# Fitting an antibody to a Fis-like DNA-binding protein

A tyrosine on one of the target's helices offers a binder both a flat ring to lean on and a hydroxyl to hydrogen bond with. It belongs to a putative Fis-like DNA-binding protein from Gammaproteobacteria, at a site that stretches across helices to the C-terminal tail.

Target sequence: MNTAEALMADAPIELTSPITEPTPAASQNQSLRDCVEQAMSNYFKHLDGQSVSAVYDLVMAEVEAPMLEVVMKYTRHNQTKAAQVLGLNRGTLRKKLKQYGLL

The binder is an antibody Fv with a heavy chain (HC) and a light chain (LC), each numbered sequentially.

Starting design: VH: QVQLQESGPGLVKPSETLSLTCTVSGGSISSNSYSWGWIRQPPGKGLEWIGSINPFLIATYNPSLKSRVTISVDTSKNQFSLKMNSMTAADTAVYYCARVLQRVRSEGTIIYIHALDYWGQGTLVTVSS VL: QSALTQPPSVSGAPGQRVAISCTGSSANIEYGYPIHWYQQLPRTAPKLLIYGENNRPSGVPDRFSGSQSGTSASLVITGLQPEDEADYFCQSLIDSRYHFVFGTGTKVTVL

Modelled complex:
């Protein structure tokens, strides 16, 4: 993961630069946990009493697909390094990449 | 079988807002298997995706149009709608609504495909002074 | 522009085989998202013809088949019939944010 902090896409985390540039306030003020809770709450409120199933896969796809895309870009499509960054074995990562069309 | 039908005005003046509605029958708009999309086709030209709305009621838009497009859902009427502001002659097209099939099971695993499996018949919208 | 590029037209005699390419730009489409195919008969709405690599919805004849390699795909029509004269579009995602893109379209003419 040495390129994660210094050399990603040649926007490395070389740390003598002006890294004081702030992250957009909206993304820092809203936790991932809060976003998921709000989306789930809104989803159930708008069902209008209809029965539901398979919500787990629906929610996980909304999180996993963009997470995998970002990590693949970060590692320049190196699946071995992406698996290492994610803490997944390579076979598991490849199965997920196939599920989301990220091969 | 699911059917989709567009409704709305066929003529819009320049700078005004287009408002279209798609009525879904034979299936529920609230199903978590589907998203719902709008596509247009200028006469004699190709297909352009306008935007889609997912089961979380979060819309995603074509970046070239997103500043003037809004997609919404009315679950009580089993309908979803398109509003497009600031219409010009370049927006003259046939407008389609469509259902997006998000995923299928293939060889024992779920694959996310996002295919447009059912389309409305289309409605021509002309922008003319 | 980021697009799925298709030949403008292909033609064949009845009974022949035609193939339609759909080529994704690697500069604009980074991943091999599933590519789907639509048939648009004259003055009608498009209809899903092939989804994913090679799945046919109910009612689509088996003379239609698809294949995909990376960001490029091919639609093959064997045993070409007069009713196959139509416009054909491919479609996929540009990214995981569900931005859709259609191919430029191919007119199939049956001679």
């Amino acid at each position: 993961m040495n390129t994660a902090e210094a050399l990603m896409a040649d926007a490395p985390i070389e740390l003598t630069s002006p890294i004081t540039e702030p992250t957009p306030a909206a993304s820092q003020n809203q936790s991932l946990r809060d976003c998921v809770e709000q989306a789930m709450s809104n989803y159930f409120k708008h069902l209008d009493g209809q029965s539901v199933s398979a919500v787990y896969d629906l929610v996980m796809a909304e999180v996993e697909a963009p997470m995998l895309e970002v990590v693949m870009k970060y590692t320049r499509h190196n699946q071995t390094k992406a698996a290492q960054v994610l803490g997944l074995n390579r076979g598991t990562l490849r199965k997920k990449l196939k599920q989301y069309g990220l091969l | 079988q699911v059917q989709l039908q567009e409704s709305g005005p066929g003529l819009v003046k320049p700078s005004e807002t287009l408002s279209l509605t798609c009525t879904v029958s034979g299936g529920s708009i609230s199903s978590n298997s589907y998203s719902w999309g709008w596509i247009r086709q200028p006469p004699g030209k190709g297909l352009e995706w306008i935007g889609s709305i997912n089961p979380f009621l979060i819309a995603t838009y074509n970046p070239s149009l997103k500043s003037r497009v809004t997609i919404s859902v009315d679950t009580s009427k089993n309908q979803f709608s398109l509003k497009m502001n600031s219409m010009t002659a370049a927006d003259t097209a046939v407008y389609y609504c469509a259902r997006v099939l998000q995923r299928v099971r293939s060889e024992g695993t779920i694959i996310y495909i996002h295919a447009l499996d059912y389309w409305g018949q289309g409605t021509l919208v002309t922008v003319s002074s | 522009q980021s697009a799925l590029t298709q030949p403008p037209s292909v033609s064949g005699a009845p009974g022949q085989r035609v193939a339609i390419s759909c080529t994704g730009s690697s500069a604009n489409i980074e991943y091999g998202y599933p590519i789907h195919w639509y048939q648009q008969l004259p003055r009608t709405a498009p209809k899903l013809l092939i989804y994913g690599e090679n799945n046919r919805p109910s009612g689509v004849p088996d003379r239609f088949s698809g294949s995909q390699s990376g960001t490029s795909a091919s639609l093959v029509i064997t045993g070409l019939q007069p009713e196959d004269e139509a416009d054909y579009f491919c479609q996929s995602l540009i990214d995981s944010r569900y931005h859709f893109v259609f191919g430029t379209g191919t007119k199939v003419t049956v001679l």

Nothing here has been measured: the structures and all effects on binding are a model's predictions. Each step makes replacements in the incumbent, the best design so far.

## Step 1: HC serine 30 to isoleucine and asparagine 32 to serine

The pair outperforms the start in silico and becomes the incumbent. In the first HC loop, Ser30 only grazes the target, whereas Ile30 rests against target Leu47 and Gln50. HC Ser32 keeps a hydrogen bond to target Ser53's backbone, bonds to Tyr43 through its own backbone, and trades packing on Tyr43 for Leu58. Added nonpolar contact may help, though neither replacement can be credited alone.

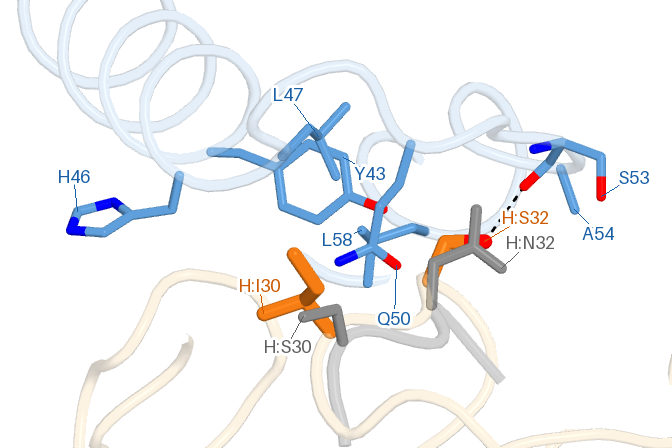
HC serine 30 to isoleucine and asparagine 32 to serine, with old side chains gray, new ones orange, and target residues including Tyr43, Leu47 and Gln50 blue. Throughout, dashed lines are the polar contacts of just the one model drawn; the text counts only contacts that most of the models share.

## Step 2: LC tyrosine 33 to glutamine

This replacement is predicted to destabilize the complex and is dropped. Tyr33, in the first LC loop, lies against Gly101 and Leu102 of the target's tail. Glutamine hydrogen bonds to the backbone of target Tyr100 and Gly101 but loses Leu102, and the pose shifts. Polar bonds seem a poor substitute for the ring's packing.

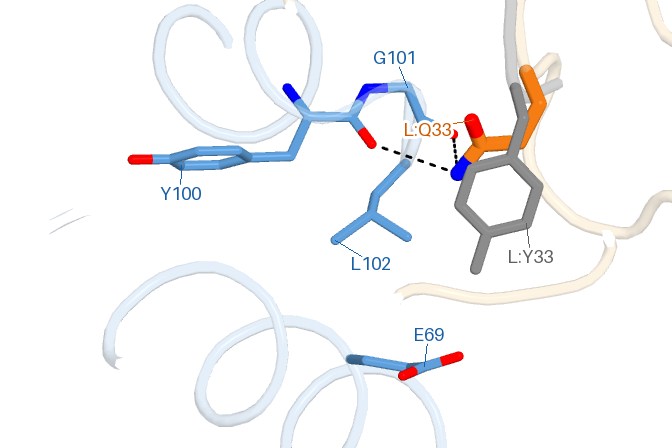
LC tyrosine 33 to glutamine, beside target Tyr100, Gly101 and Leu102.

## Step 3: HC isoleucine 30 to glycine and serine 32 to glycine

The glycines underperform in silico, so the incumbent stays. Packing against target Leu47, Gln50 and Leu58 fades, the hydrogen bonds to Tyr43 and Ser53 disappear, and the binder moves. Lost side chains and a more flexible loop could both contribute.

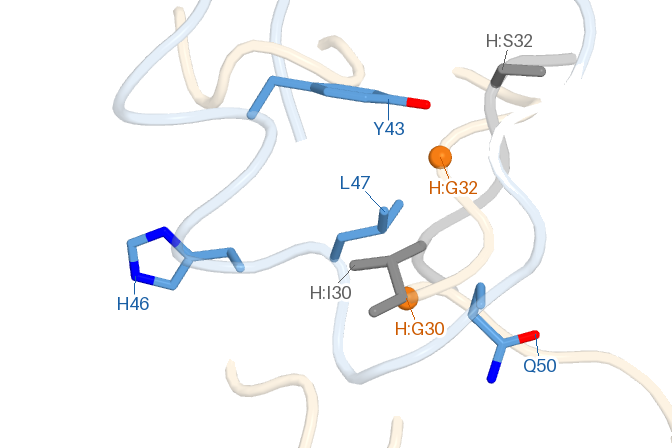
HC isoleucine 30 and serine 32 to glycine near target Tyr43 and Leu47, with the old binder laid onto the new pose.

## Step 4: HC phenylalanine 56 to tyrosine

Tyrosine is predicted to destabilize the complex and is not kept. Phe56, in the second HC loop, nestles among target Ala39, Met40, Tyr43, Leu58, Val59 and Glu62. Tyrosine retains most of these and adds hydrogen bonds to the backbone of Leu58 and Val59, but neighbouring HC residues lose contacts with target Tyr43. Burying a hydroxyl in this largely nonpolar pocket probably costs more than it returns.

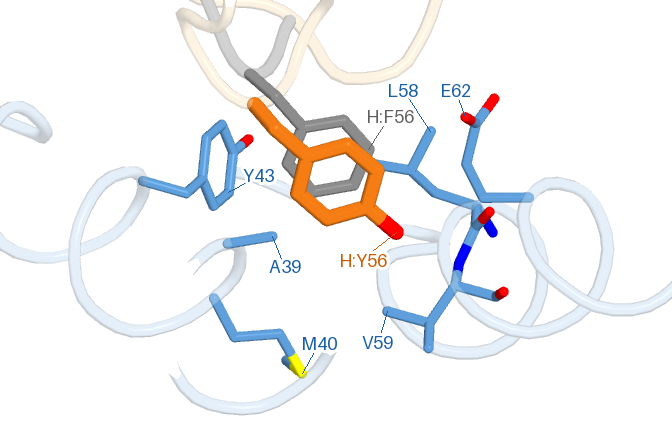
HC phenylalanine 56 to tyrosine, among target Ala39, Tyr43, Leu58 and Val59.

## Step 5: HC isoleucine 110 to proline and LC proline 34 to glutamate

Together these underperform in silico and are discarded. In the third HC loop, Pro110 preserves isoleucine's contacts with target Asp57 and Gln99. LC Glu34 gains a backbone hydrogen bond with target Gly101 and packs along the tail. However, the pose shifts and the first HC loop lets go of target Gln50, so distant losses may outweigh local gains.

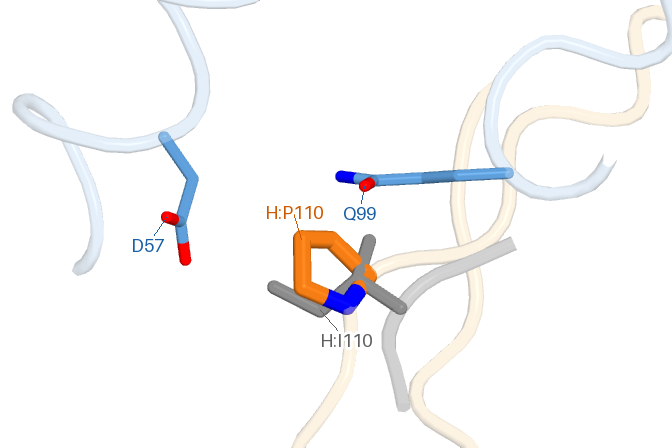
HC isoleucine 110 to proline, with target Asp57 and Gln99.

## Step 6: LC tyrosine 31 to threonine and proline 34 to phenylalanine

The result is roughly a tie in silico, and the incumbent holds. LC Tyr31 covers target Glu69, Met72, His77 and Leu102, a patch that threonine hardly reaches. Meanwhile LC Phe34 settles against target Gln99, Tyr100 and Gly101, where proline makes little contact. The new ring may offset the lost one.

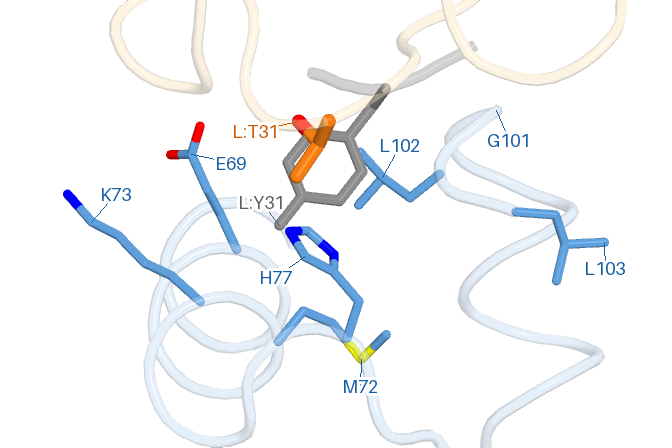
LC tyrosine 31 to threonine, facing target Glu69, Met72, His77 and Leu102.

## Step 7: LC tyrosine 31 to phenylalanine

Phenylalanine is predicted to stabilize the complex and is carried forward. It gives up the hydrogen bond to target Glu69's backbone, keeps the ring's packing and adds contact with target Lys73. The patch appears to value the ring, while the hydroxyl's bond may not repay the cost of shedding water.

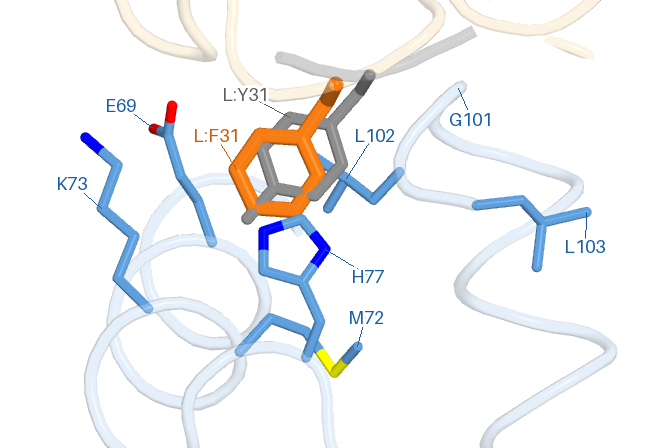
LC tyrosine 31 to phenylalanine, with target Glu69, Met72, Lys73, His77 and Leu102.

## Step 8: HC phenylalanine 56 to tyrosine and LC phenylalanine 31 to glycine

This combination underperforms severely in silico and is rejected. It puts a hydroxyl back into the pocket beside target Leu58 and removes the ring covering target Met72 and Leu102. The model cannot place the binder reliably, so there are no new contacts to interpret.

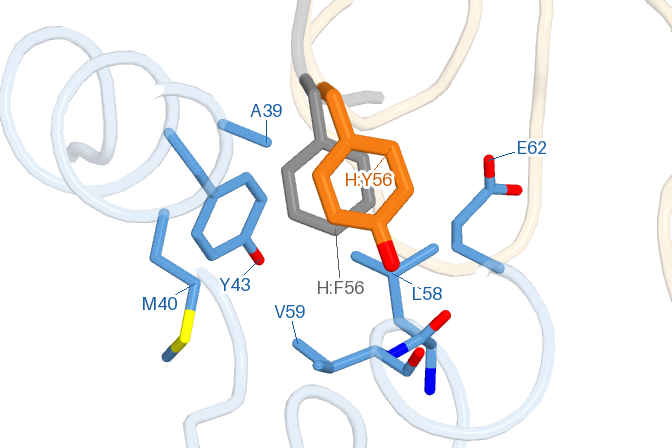
HC phenylalanine 56 to tyrosine near target Tyr43 and Leu58, with the variant laid onto the earlier design's pose.

## Step 9: LC aspartate 95 to lysine

The charge reversal is predicted to destabilize the complex greatly, and aspartate stays. Both side chains, in the third LC loop, merely brush target Glu69. Elsewhere, LC Glu30 swaps target His77 for a salt bridge to Lys73, and LC Tyr33 loses packing on target Gly101. These changes do not readily explain so large a drop.

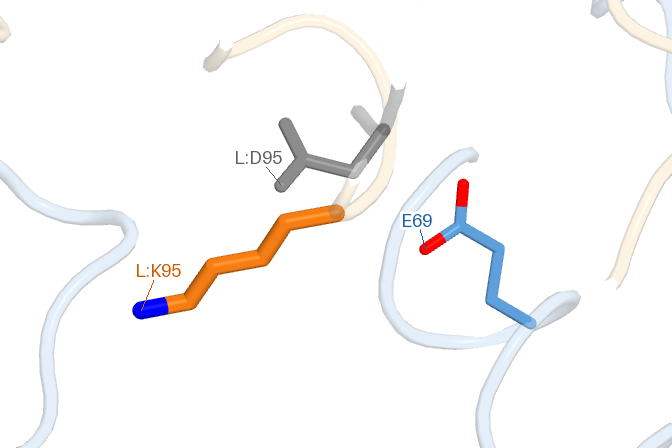
LC aspartate 95 to lysine, near target Glu69.

## Step 10: LC phenylalanine 31 to glycine

Glycine underperforms by a wide margin in silico and is dropped. The ring's broad contact with target Glu69, Met72, Lys73, His77 and Leu102 shrinks to a faint touch on the tail. This marks LC Phe31 as a likely anchor, whose loss could account for much of step 8.

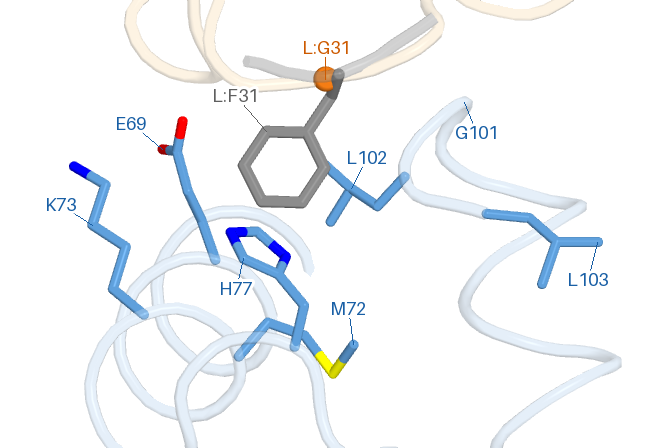
LC phenylalanine 31 to glycine, opposite target Met72, His77 and Leu102.

## Step 11: HC serine 31 to asparagine and arginine 103 to asparagine

Predicted stability is essentially unchanged, so neither is adopted. HC Asn31 just reaches target Tyr43, where serine has no lasting contact. HC Arg103 only skims target Ala54 in this incumbent, and asparagine loses even that. Both positions look peripheral. LC Tyr98 also parts from target Glu62, with no evident net cost.

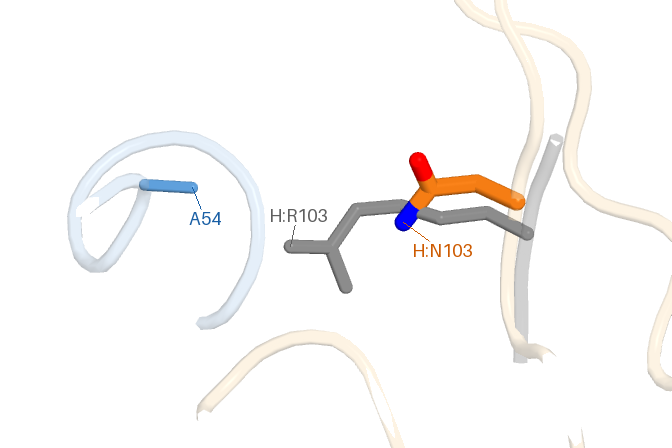
HC arginine 103 to asparagine, near target Ala54.

## Step 12: LC aspartate 95 to glutamate and tyrosine 98 to alanine

In silico, this variant underperforms and is set aside. LC position 95 remains marginal to target Glu69, while LC Ala98 loses tyrosine's hydrogen bond and packing with target Glu62, and the pose shifts. Since step 11 tolerates losing those contacts, the cause could instead be the ring's missing bulk or the longer glutamate.

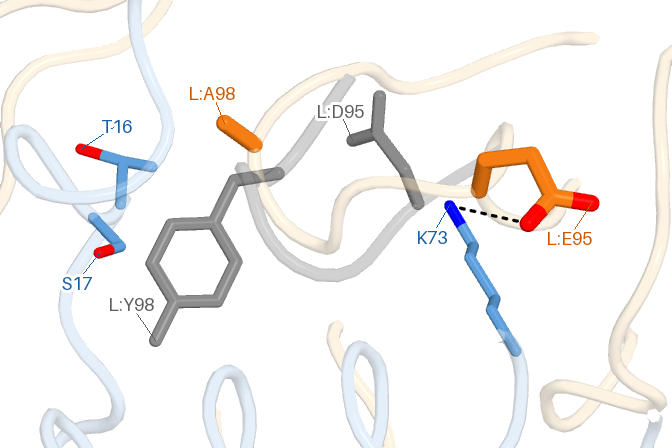
LC aspartate 95 to glutamate and tyrosine 98 to alanine with target Thr16, Ser17 and Lys73, the old binder laid onto the new pose.

## Step 13: HC serine 32 to asparagine

Restoring asparagine performs about level in silico, and serine remains. In this incumbent, serine sits against target Ala54; asparagine instead hydrogen bonds to target Tyr43 and the Ser53 backbone, in a shifted pose. Either seems acceptable, which hints that HC Ile30 matters more to the gain in step 1.

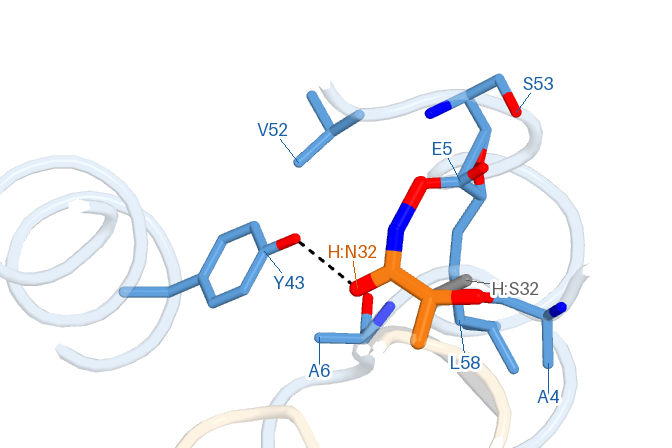
HC serine 32 to asparagine near target Tyr43, Ser53 and Leu58, with the old binder laid onto the new pose.

## Step 14: HC serine 35 to tyrosine and LC aspartate 95 to asparagine

These replacements are predicted to stabilize the complex, and both enter the incumbent. Ser35, in the first HC loop, has no steady target contact, but the longer tyrosine hydrogen bonds to target Glu62 as LC Tyr98 releases it. LC Asn95 still only grazes target Glu69, and LC Glu30 gains a salt bridge to target Lys73. The tyrosine's reach is a plausible explanation, but its effect is not isolated.

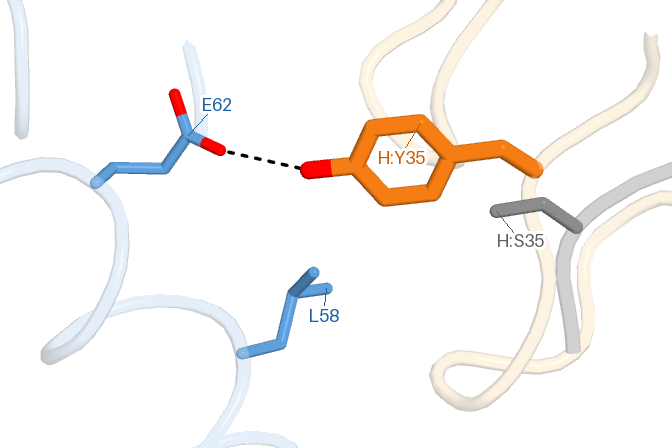
HC serine 35 to tyrosine, with target Leu58 and Glu62.

## Step 15: HC isoleucine 110 to leucine and tyrosine 112 to histidine

The pair underperforms in silico and is not retained. Both positions keep their backbone hydrogen bonds to target Gln99, and HC Leu110 adds packing on target Asp57. HC His112 still meets target Ala61 and Tyr100 but lacks tyrosine's hydrogen bond to the Asp57 backbone, a possible source of the loss.

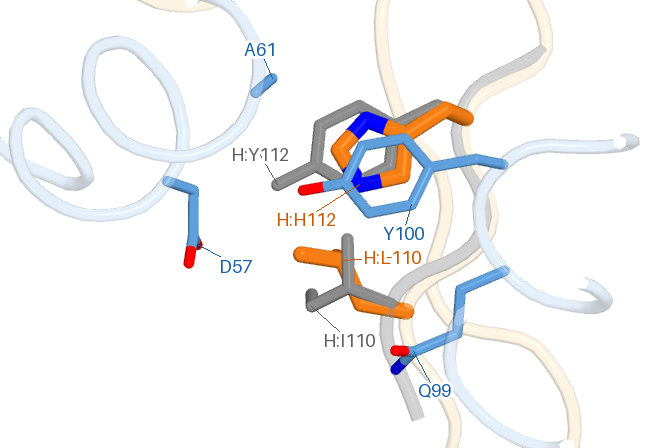
HC isoleucine 110 to leucine and tyrosine 112 to histidine, with target Asp57, Ala61, Gln99 and Tyr100.

## Step 16: HC tyrosine 112 to histidine

On its own, histidine is predicted to destabilize the complex, so tyrosine stays. The smaller ring lies against target Gln99 and Tyr100 but loses Ala61 and the Asp57 bond, and the binder shifts. Tyrosine's length and hydroxyl apparently let it bridge the two helices that carry these residues.

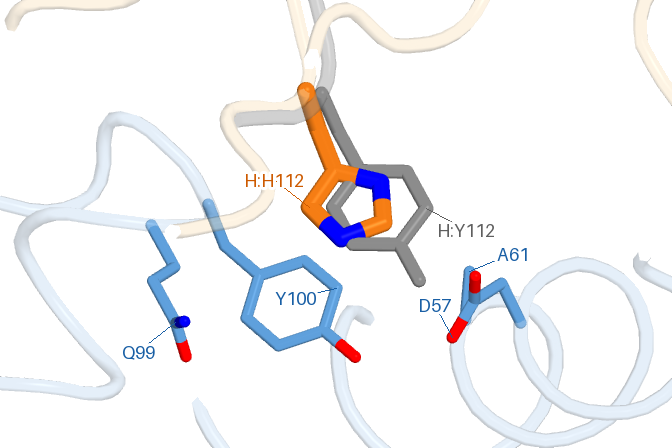
HC tyrosine 112 to histidine, among target Asp57, Ala61, Gln99 and Tyr100.

## Step 17: HC phenylalanine 56 to valine and LC tyrosine 33 to valine

The valines underperform heavily in silico and are rejected. HC Val56 keeps target Ala39 and Tyr43 and gains a backbone hydrogen bond to Asn42, but falls short of Leu58, Val59 and Glu62. LC Val33 retains only its backbone bond with target Gly101, and LC Phe31 slips off target Met72 and Leu102. Valine is probably too small at one or both positions.

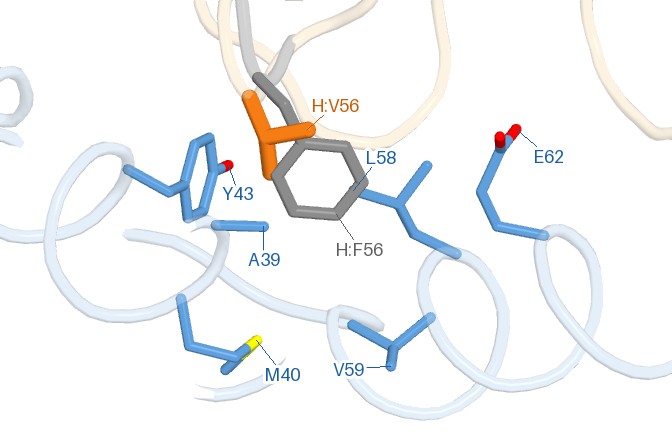
HC phenylalanine 56 to valine, with target Ala39, Tyr43, Leu58 and Val59.

## The resulting design

The best design is the one from step 14, which far outperforms the start in silico. It carries HC Ile30, Ser32 and Tyr35 with LC Phe31 and Asn95, and its interface is predicted with confidence.

Final design: VH: QVQLQESGPGLVKPSETLSLTCTVSGGSIISSSYYWGWIRQPPGKGLEWIGSINPFLIATYNPSLKSRVTISVDTSKNQFSLKMNSMTAADTAVYYCARVLQRVRSEGTIIYIHALDYWGQGTLVTVSS VL: QSALTQPPSVSGAPGQRVAISCTGSSANIEFGYPIHWYQQLPRTAPKLLIYGENNRPSGVPDRFSGSQSGTSASLVITGLQPEDEADYFCQSLINSRYHFVFGTGTKVTVL

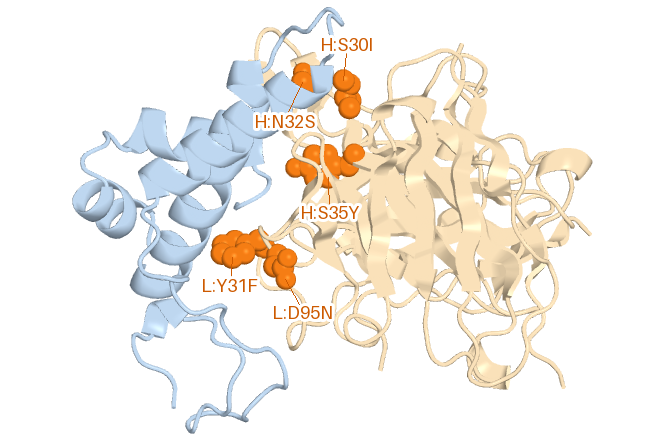
The whole final complex, with the target pale blue, the binder pale orange, and side chains that differ from the start as orange spheres.

## What this target wants from a binder

The predictions favor aromatic rings spread across the site. Phenylalanine suits HC 56, in the pocket around target Tyr43, Leu58 and Val59, and LC 31, over target Met72, His77 and Leu102. Tyrosine suits HC 112, spanning target Asp57 and Tyr100, and LC 33, along the tail, where the first LC loop also forms backbone hydrogen bonds.

Around these, the models favor a nonpolar side chain at HC 30 beside target Leu47 and a small polar one at HC 32. They also favor HC Tyr35, reaching target Glu62, in combination with LC Asn95.

They disfavor hydroxyls on the two phenylalanines, shrinking the main rings without supplying other packing, glycines at HC 30 and 32 together, and lysine at LC 95. At this site, an extra hydrogen bond is not predicted to make up for a poorer fit.